The target was a regulator of ribonuclease activity B domain-containing protein from Microbulbifer hydrolyticus.

Target sequence: MKLVEELMQAAEADTDVLRSLDSNGDRFSVPRDVDFLIRATSRENAEIIAGFVNDFSYGAANTQESDGQWSVLIIVHMPVTQPVILSVSGFMLCIARLFGAEYDGWGCIAAGKT

Starting nanobody (the binder), numbered sequentially along the chain: QVQLVETGGGLVQAGGSLRLSCAASGNISNIYSVGWYRQAPGKQRELVAAILRTGRTEYADSVQGRFTISRDNAKNAVYLQMNSLTPEDTAVYFCNAVPWGGPVGPSDDNYWGQGTQVTVSS

This is the structural model for those sequences.
Amino acid sequence: MKLVEELMQAAEADTDVLRSLDSNGDRFSVPRDVDFLIRATSRENAEIIAGFVNDFSYGAANTQESDGQWSVLIIVHMPVTQPVILSVSGFMLCIARLFGAEYDGWGCIAAGKT
Amino acid sequence: QVQLVETGGGLVQAGGSLRLSCAASGNISNIYSVGWYRQAPGKQRELVAAILRTGRTEYADSVQGRFTISRDNAKNAVYLQMNSLTPEDTAVYFCNAVPWGGPVGPSDDNYWGQGTQVTVSS
């Protein structure tokens, strides 16, 4: 699959998450912790990705292992206005592809609810 | 597909404690958060507590300091320890699991348990 097609699919998925947040009363401009997940191919791959993210301050990255699957969990404190979240989510996808890993998307708790 | 099984509900006197359990099975690697909602008669379902894959927790203001959510990864289970219970805590408690690519919140697209009744008598 070409990277452009993957980015287009991720943007559509990210937009669906925004619709869900909006329906729950979220205020996109309020910063909150946003959690991103990259599935790595090995412990070493996960540690390299986490190191890259941490060293350049793209987020706070930690490695996790569950049932032999290594992952990188990246936390960014940020708003989720559409151009911001689509850009950061797209960057996480690109990181995953550059390191031979897979990007699983993001999640958060709704913020700024009235 | 994920299945959630709730246990631990029941009748308890005010000031007492209960521990709810939510055991998850199926394709659980795709789960971002697990939490508890409650619904009293005539009221909307409300978030009680949630625990994220990061370990971060969220509590409703009404239960902060009295309830504790925790996770046992070896058993794929999430627990809600409920202390200092009052009659206002009487409700059906639902376990809820949110897959990755979704926010924490009530949705028909999430996985829901069948609910367990908690009744707190004076």
């Amino acid at each position: 699959m070409k990277l452009v097609e993957e980015l287009m699919q991720a943007a559509e998925a990210d937009t669906d998450v925004l619709r869900s947040l909006d329906s729950n009363g979220d205020r996109f401009s309020v910063p909150r912790d946003v959690d991103f997940l990259i599935r790595a191919t090995s412990r070493e791959n996960a540690e390299i990705i986490a190191g890259f993210v941490n060293d350049f301050s793209y987020g706070a990255a930690n490695t996790q292992e569950s049932d032999g699957q290594w992952s990188v969990l990246i936390i960014v404190h940020m708003p989720v206005t559409q151009p911001v979240i689509l850009s950061v989510s797209g960057f996480m996808l690109c990181i995953a592809r550059l390191f031979g890993a897979e990007y699983d998307g993001w999640g958060c708790i709704a913020a700024g609810k009235t | 597909q994920v299945q959630l099984v709730e246990t631990g509900g029941g009748l308890v006197q005010a000031g007492g404690s209960l521990r709810l359990s939510c055991a998850a099975s199926g394709n659980i690697s795709n789960i971002y958060s697990v939490g508890w909602y409650r619904q009293a008669p005539g009221k909307q379902r409300e978030l009680v507590a949630a625990i994220l894959r990061t370990g971060r927790t969220e509590y409703a203001d009404s239960v902060q300091g009295r309830f504790t959510i925790s996770r046992d990864n070896a058993k794929n289970a999430v627990y809600l320890q409920m202390n200092s219970l009052t009659p206002e805590d009487t409700a059906v408690y639902f376990c809820n699991a949110v897959p990755w690519g979704g926010p924490v919140g009530p949705s028909d697209d999430n996985y829901w348990g069948q609910g367990t009744q908690v009744t707190v008598s004076s």

All structures and outcomes here were predicted, and no affinity was measured.

The first mutant changed binder Y to Q at position 32 in CDR1 and L to Y at position 52 in CDR2. It ranked far worse than the starting design, which remained the incumbent. Y32 had hydrogen-bonded to target D35 and the backbone of G107 and C108, while L52 had rested against target I109. The mutant could not be placed reliably, so its contacts were unknown.

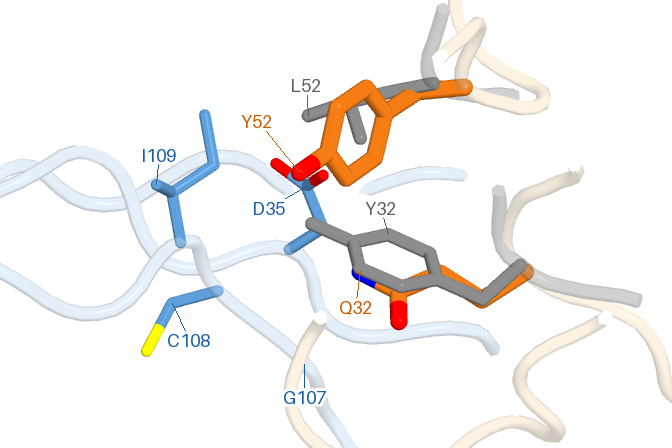
Y to Q at position 32 and L to Y at position 52 are shown with target D35, G107, C108 and I109, with old side chains gray, new ones orange and target residues blue. Dashes in these pictures mark polar contacts in a single prediction; the text counts only contacts that most of the models share.

Pairing Y to Q at position 32 with G to R at position 102, in CDR3, ranked worse. Binder G102 had only grazed target V17 and residues 106 to 108. Again no dependable pose emerged, and either the lost aromatic ring or the added bulk could have been responsible.

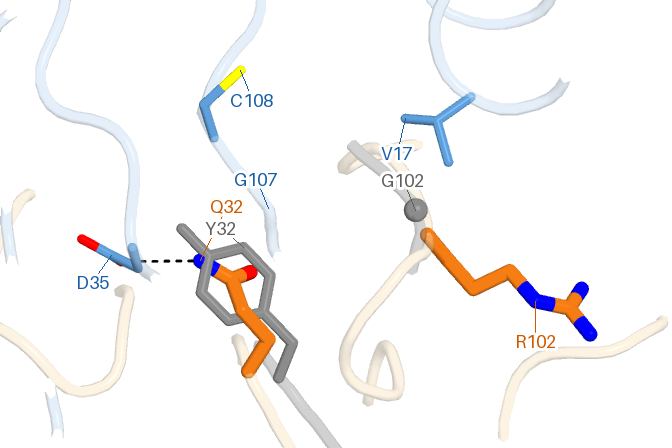
Y to Q at position 32 and G to R at position 102 appear with target V17, D35, G107 and C108.

With T to L at position 54 alone, the modelled interface deteriorated sharply. Binder T54 had nestled against target D35, L73 and I75. Leucine might seem suited to the two hydrophobic neighbours, but the pose became uncertain, suggesting that a small, polar side chain fitted better beside the aspartate.

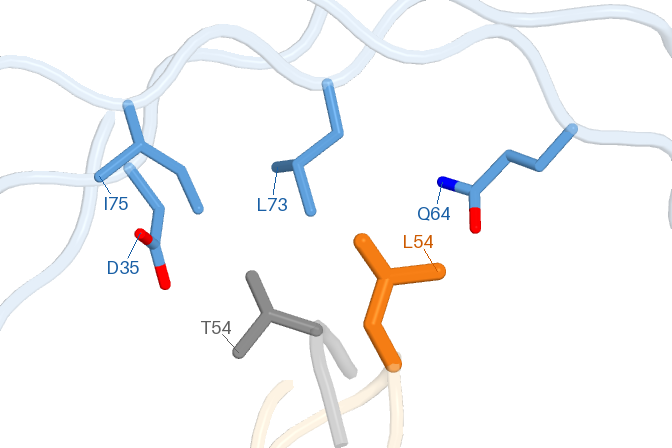
T to L at position 54 is shown among target D35, Q64, L73 and I75.

R to L at position 56, with E to M at position 58, was predicted to impair binding severely. Binder R56 had formed salt bridges with target D33 and D35, and E58 had touched target I109. No trustworthy pose remained, plausibly because leucine offered the acids no positive charge.

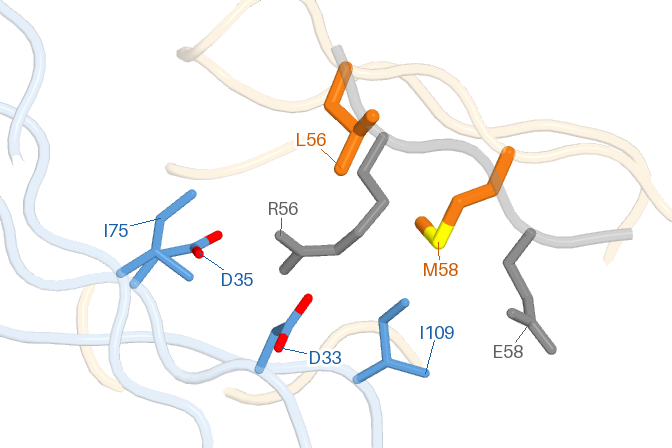
R to L at position 56 and E to M at position 58 appear with target D33, D35, I75 and I109.

G to P at position 101 and D to E at position 108, both in CDR3, ranked better and gave a new incumbent. Proline has no amide hydrogen, and binder position 101 lost its backbone hydrogen bond with target W106. However, binder W100 traded contact with target L73 for G105, G107 and a hydrogen bond to the D104 backbone. Proline may have stiffened the loop favorably, though its effect was not separated from that of position 108, where neither residue steadily touched the target.

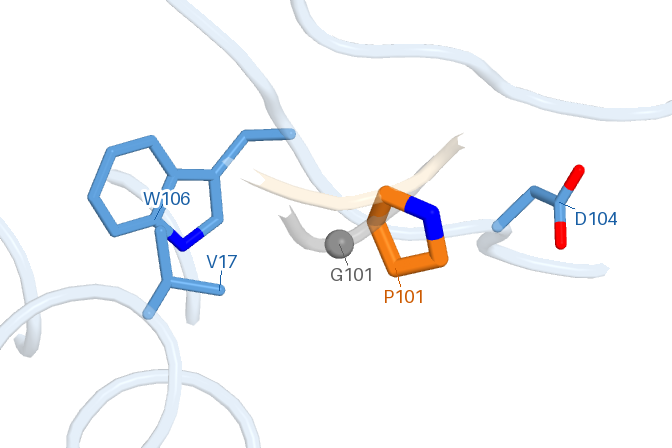
G to P at position 101 is shown with target V17, D104 and W106.

The next mutant, R to K at position 56 with G to M at position 102, ranked far worse. In the incumbent, binder R56 paired with target D35, and G102 now made the backbone hydrogen bond with target W106. Retaining the positive charge was not enough to preserve a credible pose, though either mutation could have been the cause.

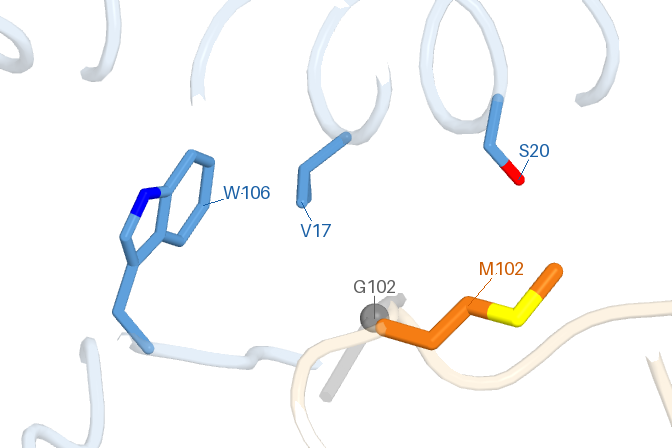
G to M at position 102 appears with target V17, S20 and W106.

When L to Y at position 52 was combined with S to V at position 107, the modelled interface deteriorated greatly. Binder L52 had contacted target I109, whereas S107 had only skimmed target N24. The pose was unresolved, as with the earlier Y52 mutant, hinting that tyrosine was too large there.

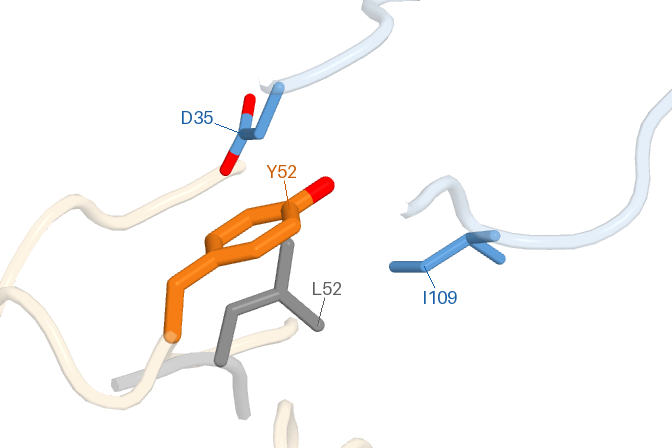
L to Y at position 52 is shown with target D35 and I109.

G to E at position 105, in CDR3, was predicted to improve binding and was carried forward. The glycine had scarcely reached target N24, but glutamate hydrogen-bonded to target S20 and N24 and lay against L21. Its length and carboxylate probably let it engage this helix, outweighing the contact that binder P103 lost with target S20.

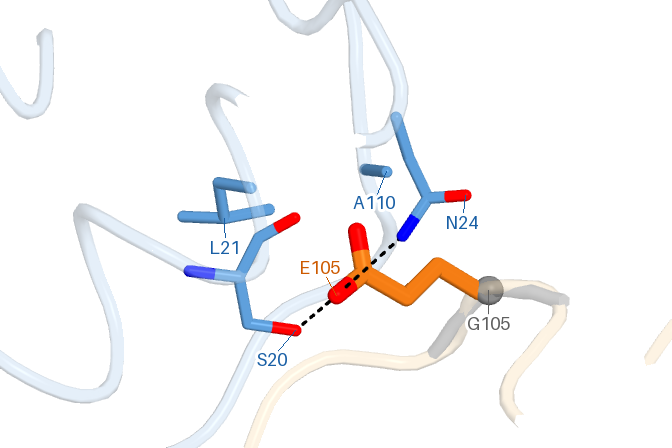
G to E at position 105 appears with target S20, L21, N24 and A110.

The modelled interface improved with I to R at position 31, in CDR1, and P to D at position 106, in CDR3, and this mutant became the incumbent. Binder position 31 had no steady contact before or after, and position 106 lost a backbone hydrogen bond to target N24. Elsewhere, binder A50, L52 and R53 gained contacts with target I109, D35 and L37, respectively, while Y32 lost its hydrogen bonds to target D35 and G107. These mixed changes did not clearly explain the gain.

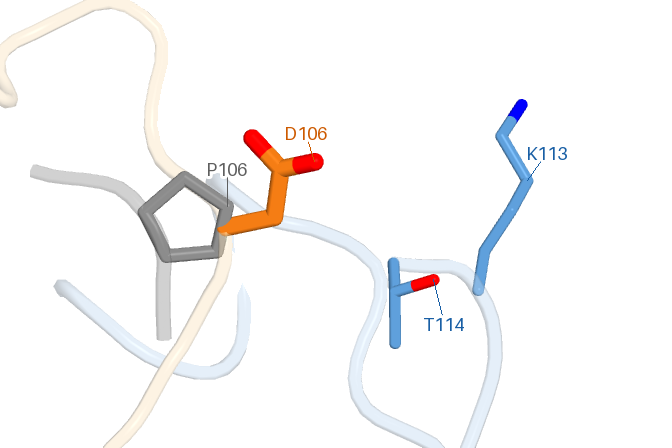
P to D at position 106 is shown with target K113 and T114.

E to L at position 58, together with S to M at position 107, ranked far worse. Leucine kept the contact with target I109 and removed a negative charge near target D33, which looked helpful. But binder M107 lost serine's hydrogen bond to target N24, and binder R56 and E105 lost packing against target D33 and S20, respectively. Those losses may have outweighed any electrostatic relief.

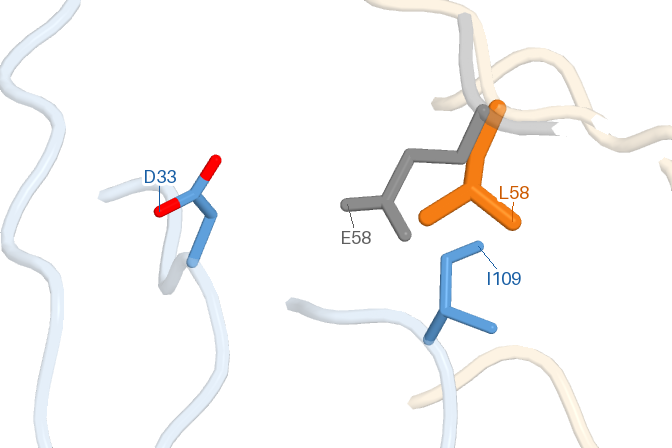
E to L at position 58 appears with target D33 and I109.

On its own, L to N at position 52 was predicted to impair binding greatly. Binder L52 had fitted against target D35, C108 and I109. Asparagine exchanged that packing for a hydrogen bond to D35, apparently poor compensation for leaving the nonpolar surface uncovered.

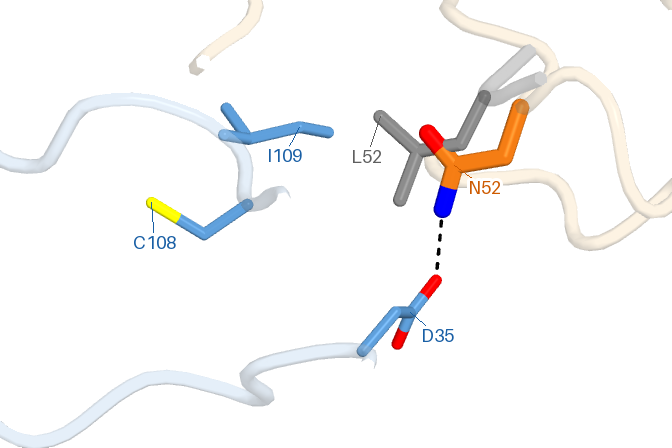
L to N at position 52 is shown with target D35, C108 and I109.

A mutant with N to L at position 30, in CDR1, and E to D at position 58 ranked far worse. Binder position 30 lost only a glancing contact with target D67, and D58 still touched target I109. These local changes explained little, although binder L52 and W100 both slipped away from target D35.

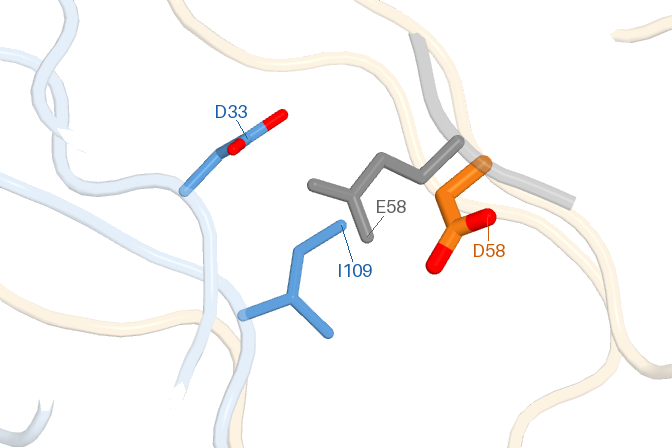
E to D at position 58 appears with target D33 and I109.

The modelled interface deteriorated heavily with A to I at position 50, in CDR2, and R to I at position 56. Binder A50 had touched target I109, while R56 had salt-bridged target D33 and D35 and hydrogen-bonded to the D33 backbone. An isoleucine side chain could make none of those polar bonds, a likely reason that no reliable pose was found.

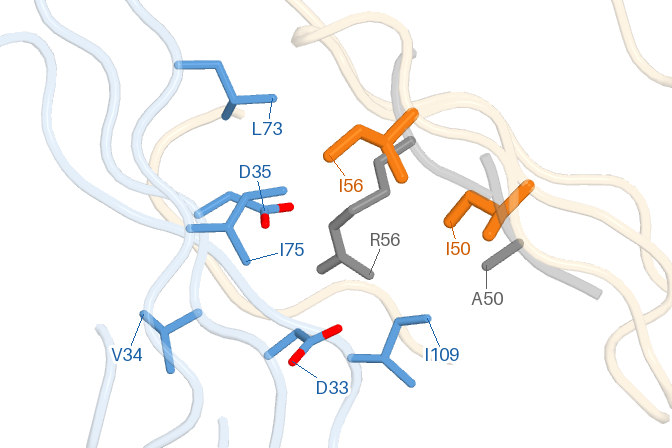
R to I at position 56 and A to I at position 50 are shown with target D33, V34, D35, L73, I75 and I109.

Combining A to I at position 50 with L to K at position 52 also ranked far worse. Both original binder residues had met target I109. The mutant's placement was uncertain, perhaps from crowding or from a charge beside that hydrophobic side chain.

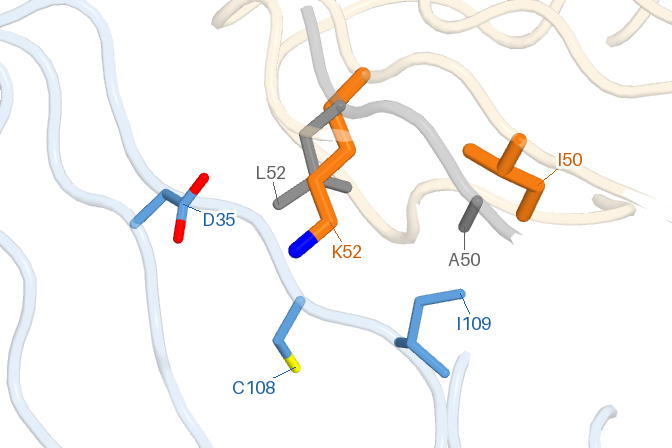
L to K at position 52 and A to I at position 50 appear with target D35, C108 and I109.

G to L at position 102, with S to Y at position 107, was predicted to impair binding substantially. Binder L102 reached target V17 but lost the backbone hydrogen bond with target W106, and Y107 lost the bond to target N24. The new hydrophobic contact seemed unable to replace them.

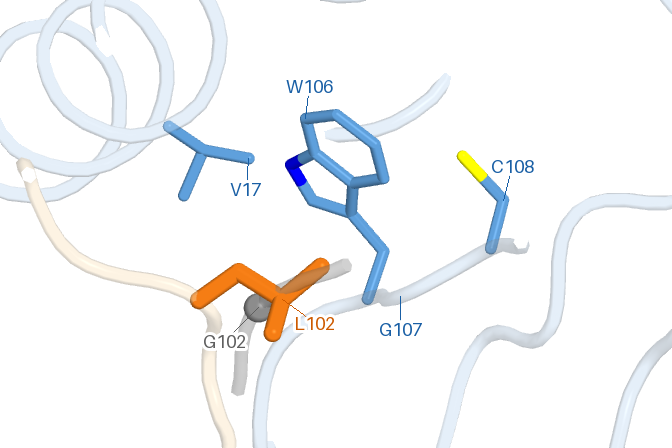
G to L at position 102 is shown with target V17, W106, G107 and C108.

G to T at position 102, with a reversion of E to D at position 108, ranked far worse. Binder position 108 brushed target N24 either way, but T102 lost the bond with target W106 and had no steady contact. Even a modest side chain may have disturbed a backbone arrangement suited to glycine.

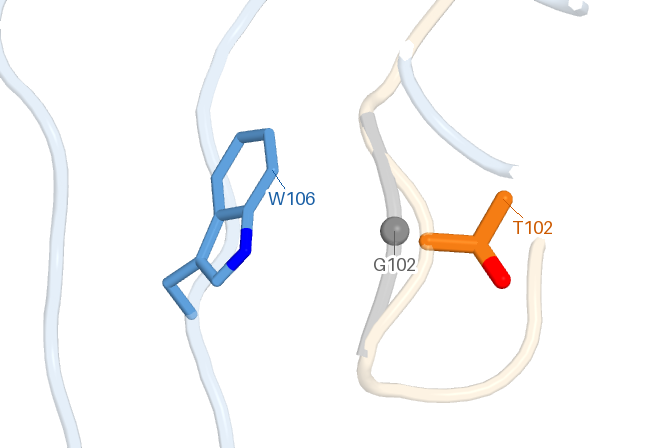
G to T at position 102 appears with target W106.

With G to R at position 102 and S to V at position 107, the modelled interface deteriorated badly. The pose shifted, and the hydrogen bonds from these binder positions to target W106 and N24 disappeared. Binder V107 now met target A13 and D16, while R102 lay against target D104 and near target R39, where like charges probably repelled.

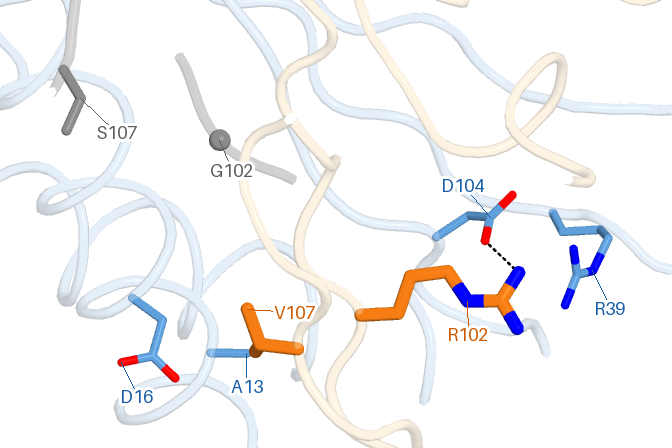
G to R at position 102 and S to V at position 107 are shown with target A13, D16, R39 and D104, with the old binder laid onto the new pose.

L to H at position 52 and V to I at position 104 left the ranking essentially unchanged, and the incumbent stayed. Binder I104 preserved valine's backbone hydrogen bonds with target C108 and A110 and its contact with I109. Binder H52 retained only target C108, but binder L47 gained contact with target I109, possibly compensating.

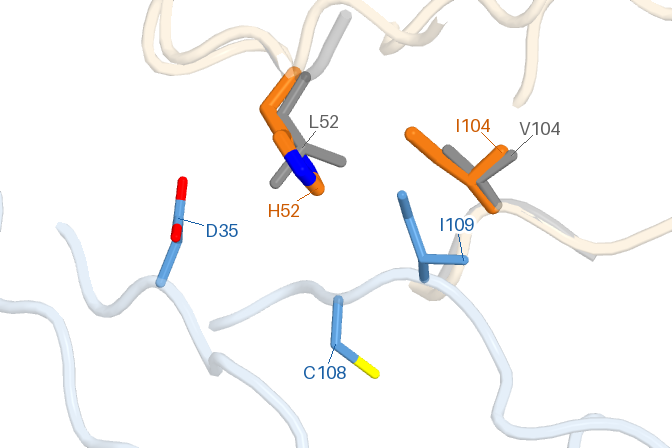
V to I at position 104 and L to H at position 52 appear with target D35, C108 and I109.

A to L at position 50, with T to H at position 54, ranked far worse. Binder L50 still touched target I109, and H54 kept threonine's hydrogen bond to target D35 but lost its backbone bond to target Q64. Binder R56 also lost its packing and backbone hydrogen bond with target D33, suggesting that the larger side chains displaced CDR2.

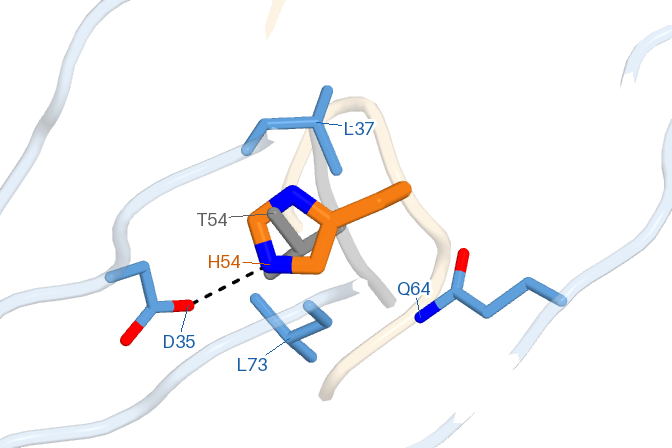
T to H at position 54 is shown with target D35, L37, Q64 and L73.

The best design overall carried I to R at position 31, G to P at position 101, G to E at position 105, P to D at position 106 and D to E at position 108. It ranked far better than the start, with a confidently predicted interface.

Final sequence: QVQLVETGGGLVQAGGSLRLSCAASGNISNRYSVGWYRQAPGKQRELVAAILRTGRTEYADSVQGRFTISRDNAKNAVYLQMNSLTPEDTAVYFCNAVPWPGPVEDSEDNYWGQGTQVTVSS

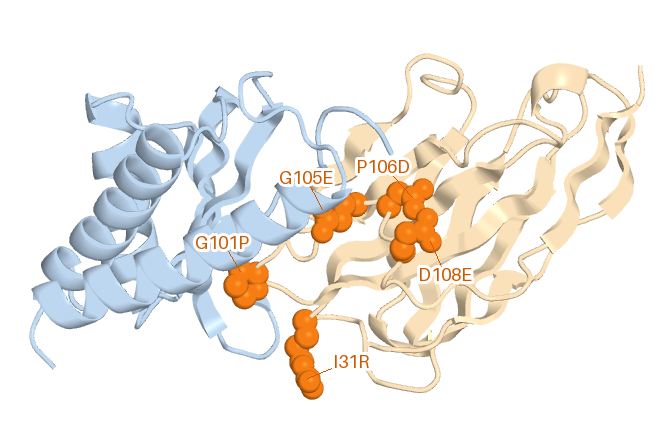
The whole final complex shows the target in pale blue, the binder in pale orange and side chains that differ from the start as orange spheres.

In CDR2, the predictions favored arginine at binder position 56 facing target D33 and D35, small, polar threonine at 54, and alanine at 50 with leucine at 52 against target I109. Histidine at 52 was tolerated alongside isoleucine at 104. In CDR3, they favored tryptophan at 100 across the target's strands, proline at 101, and glycine at 102 with valine or isoleucine at 104 for backbone pairing with target W106, C108 and A110. Toward the target's helix, they favored glutamate at 105 for S20 and N24, and serine at 107 for N24.

The changes to avoid were extra bulk at binder positions 50, 54, 102 and 107, replacement of R56, and asparagine, lysine or tyrosine at 52. Most were tested only in pairs, so the clearest lessons from the predictions were to keep L52 and T54 and to place glutamate at 105.